Designing an antibody Fv against an archaeal Sm domain protein

The surface this antibody covers joins the target's N-terminal helix to neighbouring strands and a short loop, where acidic side chains and lysines surround a small hydrophobic patch. The target is an Sm domain-containing protein from unclassified Theionarchaea.

Target sequence: MSRLTIAKLQEYTEHHISVLVEGGEVFTGKLKEFDDNVLVLDDIVDSRGNKGKELLVSFSNVLWVVLED

Starting Fv: VH: QVQLVQSGAEVKKPGASVKVSCKASGYAVSDYALSWVRQAPGQGIEWMGWIDARRGRTNYAQKVQGRVTMTTDRSTSTAYMDLRSLRSDDTAVYYCARGYNSYLYGTLTIFSMDVWGQGTTVTVSS VL: DVVMTQSPLSLPVTLGQPASISCRSSQSLVNDYGVTFLNWFQQRPGQSPRRLIYKVSNRSSGVPDRFSGSGSGTDFTLKISRVEAEDVGFYYCMQSTHPPPTFGGGTKVEIK

Predicted structure:
């Protein structure tokens, strides 16, 4: 994971971010946790407004990250 | 809705042990990192350690290393801090606090203490 | 360990007036990635600490906008734009950039 990626993820812990995953789906959630390989988001909302509790996603499946708040 | 509720006050003699509980409601205790801190009467706040229950990892402050054990019980969503070989300078209010984290290159970093328990007064006197 | 020094130790304030609390660290709180983990907590009389500010300037959910944080490197400030009666209590800064996390000694805010 690049130094720029780590810097941004640390800066945006506890903030809402949006992730575009492979397959075209966008999820918005609060950045709860990350490690060398995965992101964990809480309070998930998809592009249609459907809600979820938690998203665990591999960096290899993430195309874009939008830093929201 | 997210709440940490701690066990009641304890009075102990030097050399005894104390086990303070911290029950998470509104979330599962293993889903976030958890810190323990203490505040002696009329004093500031001192960090004692943290536990990442999801990864089974703990990190203890040097001052209490060897005397403290931090654990969780998933079935009751409760964390515990067990402090042994008590001394009079262990008299304090003990708090649990929830945090956000990252786990980079084998190192756990806890970023915050966003939700706190109500505190547990532990008095150590002869 | 990083030493956190707060000033003043006691801050008598007039209702409706601004208040400012300083926090200074013994070394820079900017980590290898350019992120600063400097936090502010409020402890009202007889209560547990409550987080007000994280990462220098971000207000926690439910914290009134009269509270703001600023600063960089080793010098940080918590400001209350208009002090209210409920703001009485102790305020602590805390750094978690350099393990172990360490707290300032506290600032007592009281109404004069």
């Amino acid at each position: 994971m690049s130094r720029l990626t780590i810097a941004k993820l640390q800066e945006y812990t506890e903030h809402h971010i949006s992730v575009l995953v492979e397959g075209g789906e966008v999820f918005t959630g609060k950045l709860k946790e990350f490690d060398d390989n995965v992101l964990v988001l809480d309070d998930i909302v998809d592009s249609r407004g459907n809600k979820g509790k938690e998203l665990l996603v591999s960096f290899s499946n993430v195309l874009w990250v939008v830093l929201e708040d | 809705q997210v709440q940490l509720v701690q066990s009641g006050a304890e009075v102990k003699k030097p050399g005894a042990s104390v086990k303070v509980s911290c029950k998470a409601s509104g979330y599962a205790v293993s889903d976030y990192a958890l810190s323990w801190v203490r505040q002696a009467p009329g004093q500031g706040i001192e960090w004692m350690g943290w536990i990442d229950a999801r990864r089974g990892r703990t990190n203890y402050a040097q001052k209490v290393q060897g005397r403290v054990t931090m654990t969780t019980d998933r079935s009751t969503s409760t964390a515990y801090m067990d402090l042994r070989s008590l001394r009079s300078d262990d008299t304090a209010v003990y708090y649990c606090a929830r945090g956000y984290n990252s786990y980079l290159y084998g190192t756990l970093t806890i970023f915050s203490m966003d939700v706190w328990g109500q505190g547990t007064t532990v008095t150590v006197s002869s | 360990d990083v030493v956190m020094t707060q000033s003043p130790l006691s801050l008598p304030v007039t209702l409706g007036q601004p208040a400012s609390i300083s926090c200074r660290s013994s070394q820079s709180l900017v980590n290898d990635y350019g992120v600063t983990f400097l936090n502010w907590f409020q402890q009202r009389p007889g209560q547990s600490p409550r987080r007000l500010i994280y990462k220098v300037s971000n207000r926690s959910s439910g914290v009134p906008d009269r509270f703001s944080g600023s600063g960089s490197g080793t010098d940080f400030t918590l400001k209350i734009s208009r002090v209210e009666a409920e703001d009485v209590g102790f305020y602590y800064c805390m750094q978690s950039t350099h393990p172990p996390p360490t707290f300032g000694g506290g600032t007592k805010v009281e109404i004069k």

Every structure and every effect on binding described here is a computed prediction, with no measurement behind it. Numbering runs sequentially along each chain and follows no antibody scheme. Binder residues are marked heavy or light, and unmarked residues belong to the target. Each mutant is built on the running best, initially the starting Fv, and compared with it.

1. Problem: What follows from heavy Y103N in CDR-H3 with light N31Y in CDR-L1? Solution: The mutant is far less likely to bind, by the model, and has no reliable placement. Heavy Y103 originally pairs backbones with F34 and rests on D35, while light N31 hydrogen-bonds to Q10. Shrinking one side chain may cost packing, and enlarging the other may crowd the helix.

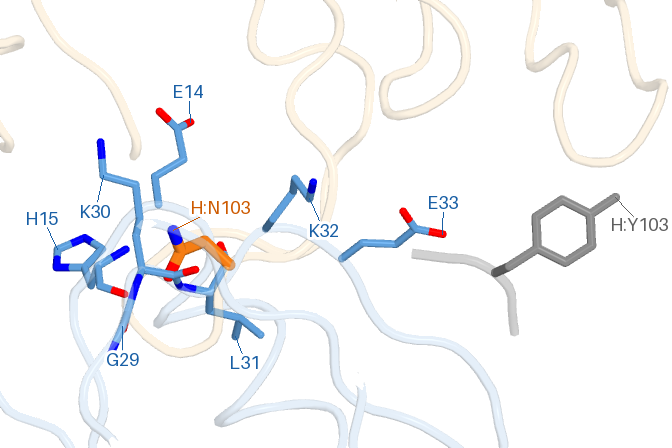
Heavy Y103N laid onto the earlier pose near K30, L31, K32 and E33, with the old side chain gray, the new one orange and target residues blue. Dashes in these pictures mark polar contacts in a single prediction; the text follows the consensus of the predictions, so the two can differ.

2. Problem: How does heavy Y32W/R55H/Y100W with light V35D fare? Solution: Binding becomes far less likely, and the model finds no convincing complex. The substitutions put at risk heavy Y32's hydrogen bond to D42, heavy R55's salt bridges to E33 and D35, and heavy Y100's fit against E14, K30 and K32. They also place a charge where light V35 meets A7 and Q10.

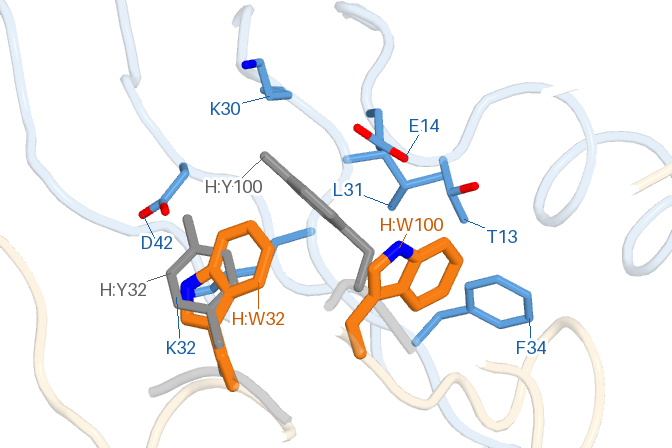
Heavy Y32W/Y100W overlaid on the earlier pose, with E14, K30, K32 and D42.

3. Problem: What about heavy Y100H/F111M, both in CDR-H3? Solution: By the model, this mutant is far more likely to bind, and it becomes the running best. Histidine keeps the tyrosine's contacts with E14 and K32 but leaves K30, while methionine gives up the phenylalanine's hold on Q10 and T13. Elsewhere, heavy D31 gains a salt bridge to K53, heavy S102 bonds to the F34 backbone and heavy I110 meets Q10, though heavy R54 loses its bridge to E33. Less bulk may let the loop settle, but neither substitution can be credited alone.

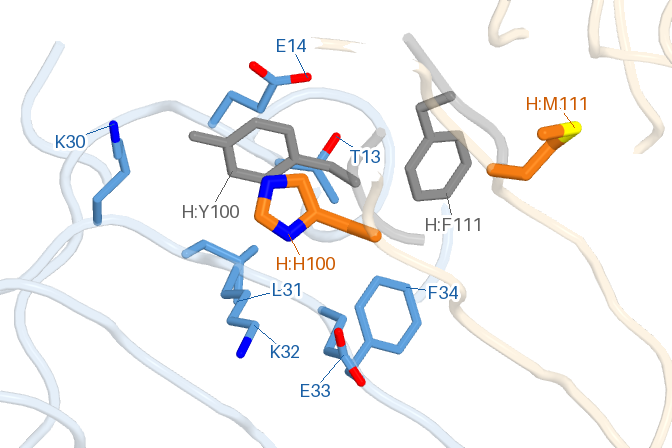
Heavy Y100H/F111M with T13, E14, K30 and K32.

4. Problem: Where does heavy A28G/R57L/N101S with light Y33V lead? Solution: The model rates it more likely to bind, and all four substitutions join the running best. Heavy S101 hydrogen-bonds to E33, which the asparagine only grazes. Light V33 covers R3, I6 and A7 without the tyrosine's reach to Q10. Heavy positions 28 and 57 make no lasting contact before or after. Heavy R54 regains E33, heavy H100 adds T13, and heavy S102 moves its hydrogen bond from F34 to Q10, while heavy D31 loses its bonds to K32 and K53.

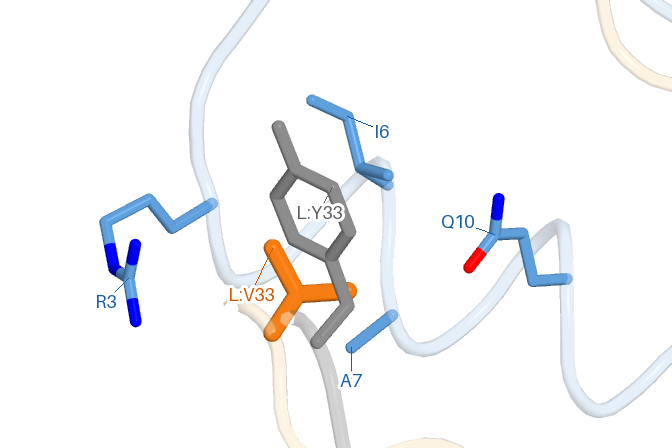
Light Y33V beside R3, I6, A7 and Q10.

5. Problem: What happens with heavy L104F/M111S and light N31L/K55N? Solution: The predicted chance of binding falls steeply, and no trustworthy pose emerges. In the running best, heavy L104 nestles among I6, F34, D35 and D36, and heavy M111 now lies on Q10 and T13. Light N31 bonds to Q10, and light K55 to the backbone of Q10, E11 and T13. All four touch the helix, so that grip plausibly suffers.

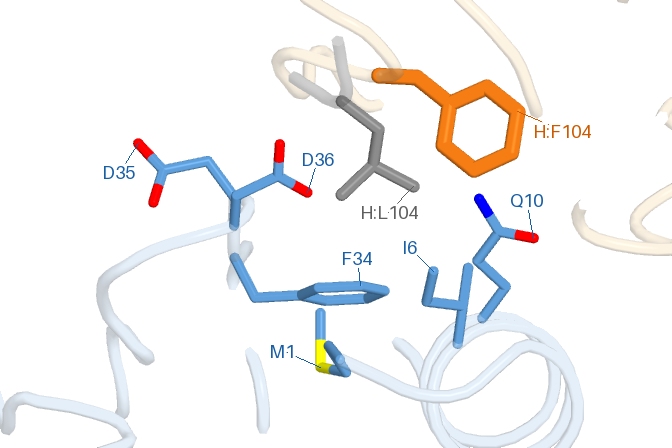
Heavy L104F among I6, F34, D35 and D36.

6. Problem: What do we expect of heavy Y32N/Y103D, in CDR-H1 and CDR-H3? Solution: It is far less likely to bind, by the model, which cannot place it securely. The rings that lie on K32 and D35 are both gone, and the new aspartate may be repelled by D35.

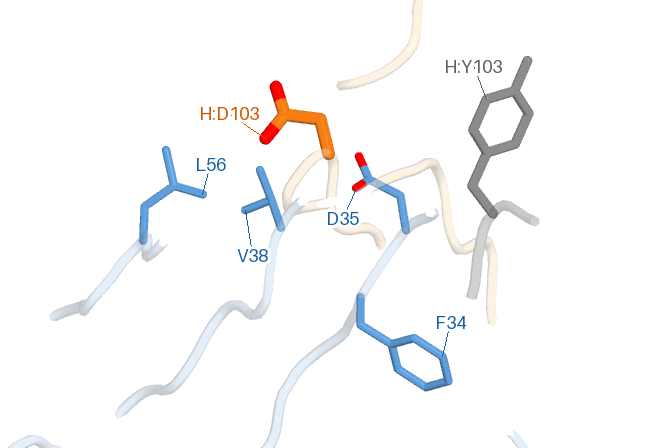
Heavy Y103D superposed on the earlier pose, near F34 and D35.

7. Problem: Which way does heavy D31G/S102Q/Y105R with light D32Y go? Solution: The model makes binding less likely. Heavy Q102 keeps Q10 and F34, heavy G31 gains a backbone bond to K32, and light Y32 preserves the backbone bond to R3. Heavy R105 retains its backbone bond to D36 but loses the tyrosine's packing there and its bond to M1. These losses may matter, as may heavy D52 nearing the like-charged E33 and heavy M111 leaving Q10.

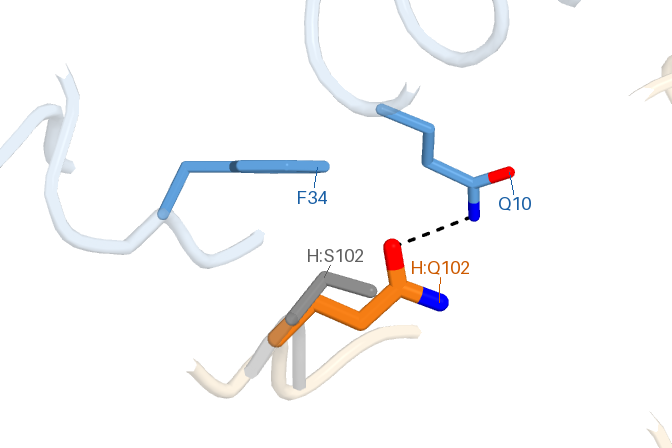
Heavy S102Q with Q10 and F34.

8. Problem: And heavy Y103M with light V35I? Solution: This pair is less likely to bind, by the model. Methionine keeps the contacts with F34 and D35 and adds a backbone bond to D36, while isoleucine covers A7, Q10 and E11 as valine does. Heavy H100 gains a bond to E14, but heavy L104 slips off D36 and heavy M111 off Q10. These mixed changes do not clearly explain the result.

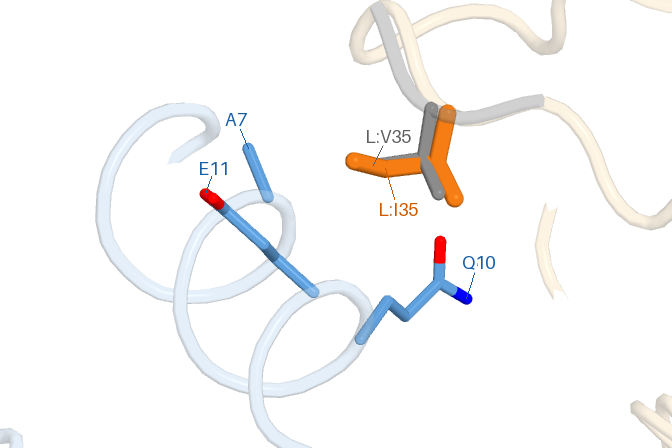
Light V35I against A7, Q10 and E11.

9. Problem: What does heavy S102M/L104T do within CDR-H3? Solution: It leaves the Fv far less likely to bind in the model. Methionine touches Q10 and F34 but lacks serine's hydrogen bond to Q10. Threonine retains only F34 among leucine's partners, suggesting it is too short and polar for the patch. Heavy Y105 also shifts its packing from D36 to I6.

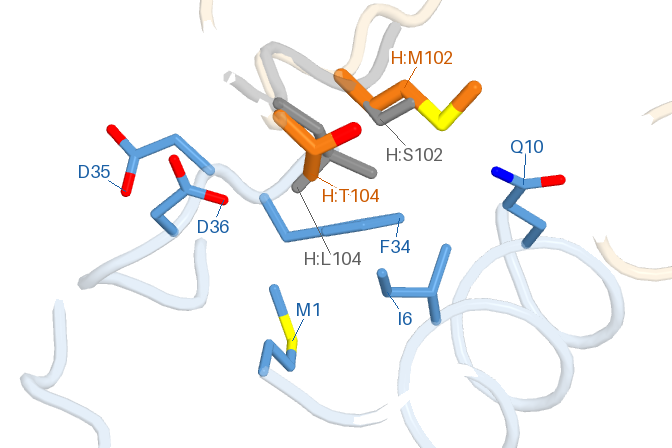
Heavy S102M/L104T with I6, Q10, F34, D35 and D36.

10. Problem: How about heavy L104W with light V35Q? Solution: By the model, binding is far less likely. Glutamine keeps valine's helix contacts and adds a bond to the A7 backbone, but tryptophan touches only I6, abandoning F34, D35 and D36. Light Y54 also loses its bond to H15. The site around heavy L104 seems to select for shape as well as hydrophobicity.

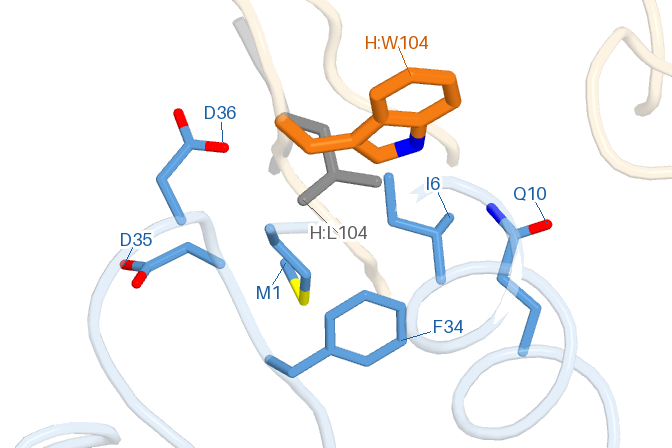
Heavy L104W near I6, F34, D35 and D36.

11. Problem: What comes of heavy Y32D with light K55N in CDR-L2? Solution: The modelled likelihood of binding drops sharply, leaving no dependable structure. Aspartate puts a negative charge where tyrosine bonds to the acidic D42. Asparagine probably cannot match lysine's reach to the backbone at the helix's C-terminal end, where free carbonyls generally welcome a positive charge.

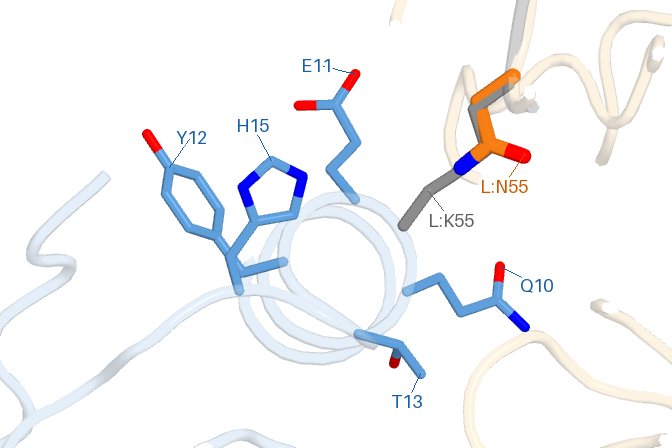
Light K55N set onto the earlier pose, with Q10, E11 and T13.

12. Problem: How does the Fv take heavy Y32E/R55L/Y105F with the framework substitution light Y54D? Solution: It is far less likely to bind, and the model leaves its position uncertain. Acids replace the tyrosines beside D42 and E14, leucine cannot form salt bridges with E33 and D35, and phenylalanine has no hydroxyl to offer the M1 backbone. A more negative binder probably suits this acidic surface poorly.

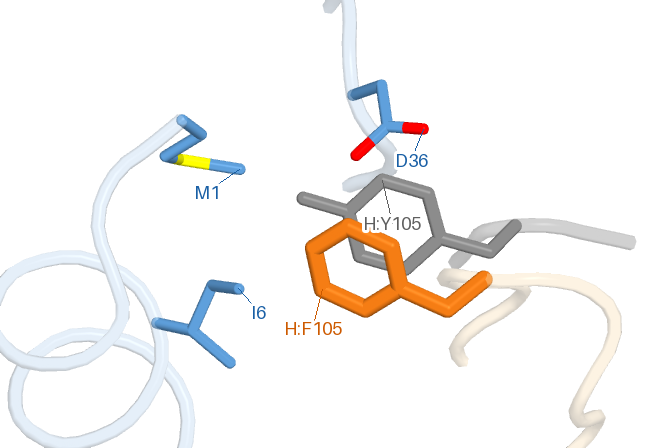
Heavy Y105F with M1, I6 and D36.

13. Problem: What is the effect of heavy D31G/R54Y/R55K with light D32Y? Solution: The model judges binding far less likely. In CDR-H2, heavy Y54 loses the arginine's salt bridges to E33 and E54, and heavy K55 holds D35 alone. The other two positions keep their contacts. E33 is thus stripped of both positive partners, a plausible cause even though a like-charge approach to K32 disappears too.

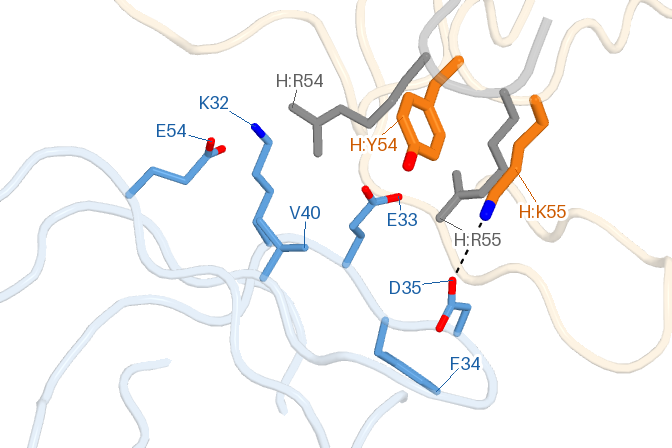
Heavy R54Y/R55K with K32, E33, D35 and E54.

14. Problem: What if heavy M111F restores the original residue, alongside light D32S? Solution: The mutant is far less likely to bind, by the model. Serine keeps the backbone bond to R3. Phenylalanine touches T13 but loses methionine's contact with Q10, and heavy H100 leaves T13. Heavy D31 and light K55 gain polar contacts, so the size of the fall is not well explained.

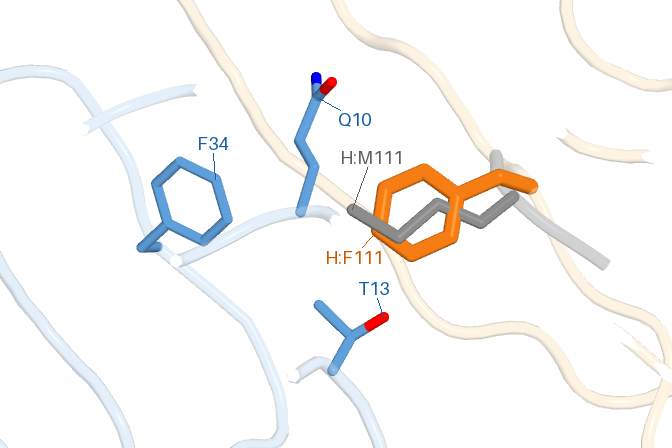
Heavy M111F beside Q10, T13 and F34.

15. Problem: Where do heavy R55Y and light N58L, in the second CDR of each chain, leave us? Solution: With an Fv far less likely to bind, for which the model offers no credible pose. Tyrosine lacks the charge that pairs with E33 and D35, and leucine cannot reproduce asparagine's hydrogen bond to H15. Either loss could be responsible.

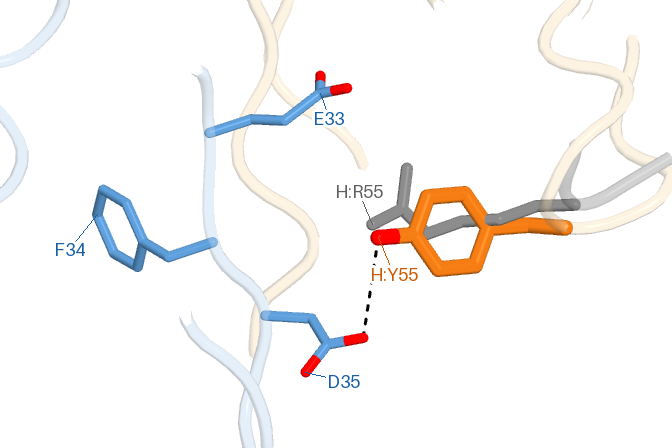
Heavy R55Y with E33, F34 and D35.

16. Problem: How does light V33T/N58I compare? Solution: Its computed chance of binding is far lower. Threonine keeps I6 and A7, leaves R3 and hydrogen-bonds to Q10, while heavy S102 loses its own bond to Q10. Isoleucine merely leans on H15, where asparagine makes a hydrogen bond. That bond may be valuable, and the two hydroxyls may compete for Q10.

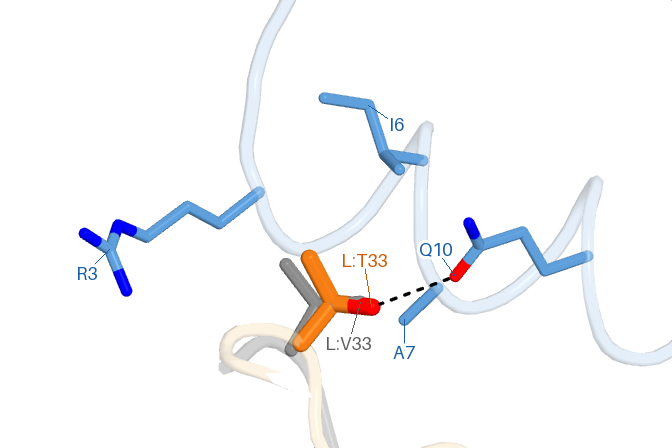
Light V33T alongside R3, I6, A7 and Q10.

17. Problem: What results from heavy D31S/Y32R/S112E with light F37L? Solution: Binding is far less likely, by the model, and no firm arrangement appears. Arginine would bring positive charge beside K32, where heavy Y32 lays its ring, and glutamate negative charge near E14, which heavy S112 only brushes. Both could be repelled, and the light F37 ring against Q10 is gone as well.

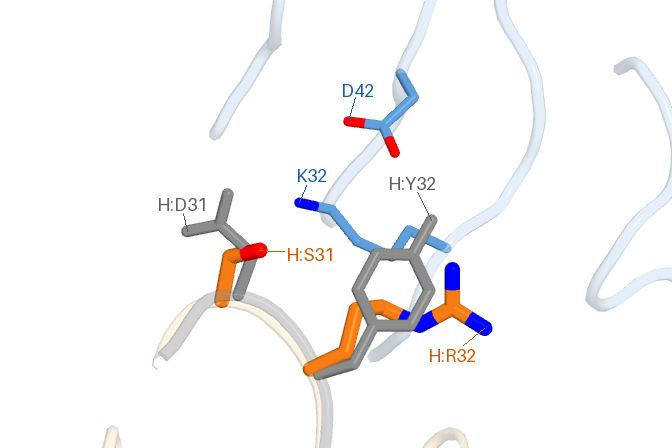
Heavy D31S/Y32R laid over the earlier pose, with K32 and D42.

18. Problem: What should we predict for heavy D31S/S101N? Solution: The model finds it less likely to bind. Heavy S31 gains a backbone bond to K32, but heavy N101 only skims E33, to which the serine hydrogen-bonds. Heavy R54 loses its bridge to E33, and heavy S102 switches its bond from Q10 to the F34 backbone. This reverses several changes seen in mutant 4, suggesting that heavy S101 helps organize them.

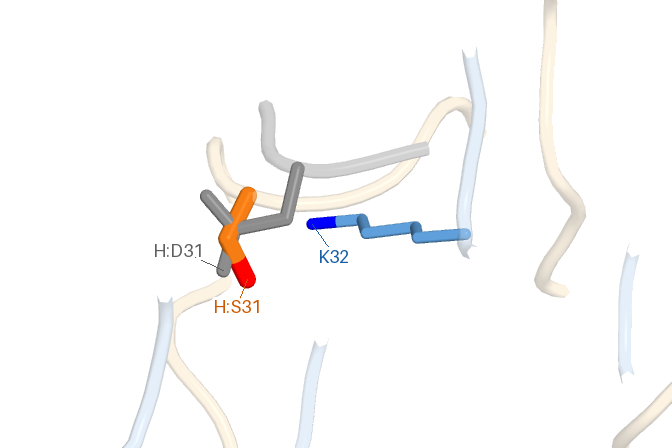
Heavy D31S next to K32.

The overall best is mutant 4, which carries heavy A28G/R57L/Y100H/N101S/F111M and light Y33V. By the model, it is far more likely to bind than the starting Fv, and its interface is predicted with moderate confidence.

Final Fv: VH: QVQLVQSGAEVKKPGASVKVSCKASGYGVSDYALSWVRQAPGQGIEWMGWIDARRGLTNYAQKVQGRVTMTTDRSTSTAYMDLRSLRSDDTAVYYCARGHSSYLYGTLTIMSMDVWGQGTTVTVSS VL: DVVMTQSPLSLPVTLGQPASISCRSSQSLVNDVGVTFLNWFQQRPGQSPRRLIYKVSNRSSGVPDRFSGSGSGTDFTLKISRVEAEDVGFYYCMQSTHPPPTFGGGTKVEIK

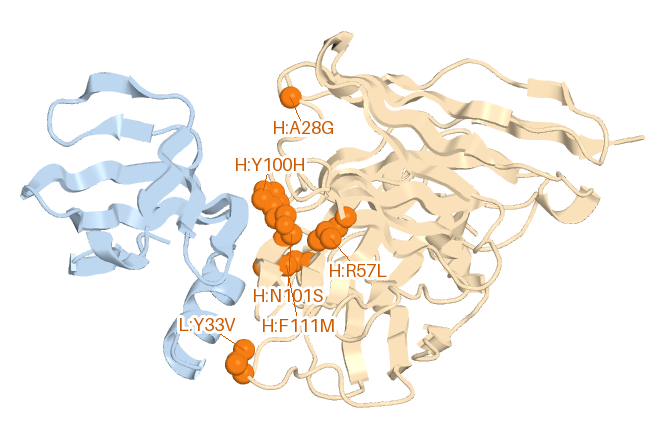
The whole final complex, with the target pale blue, the binder pale orange and side chains that differ from the start as orange spheres.

What does this target want? Since substitutions always come in groups, each preference is an inference. Along the strands, the predictions favor arginines at heavy 54 and 55 for E33, D35 and E54, and a tyrosine at heavy 32 to lie on K32 and bond to D42. In CDR-H3 they favor heavy H100 and M111 together over the larger aromatics, small hydroxyl side chains at heavy 101 and 102, and tyrosines on either side of heavy L104, which spans I6 and F34.

Around the helix, the predictions favor compact valines at light 33 and 35, light K55 at the backbone, and hydrogen bonds from light N31 to Q10 and from light Y54 and N58 to H15. They disfavor either charge at heavy 32, new acids beside the target's acids, loss of the salt-bridging arginines, and bulky rings or a short polar side chain at heavy 104.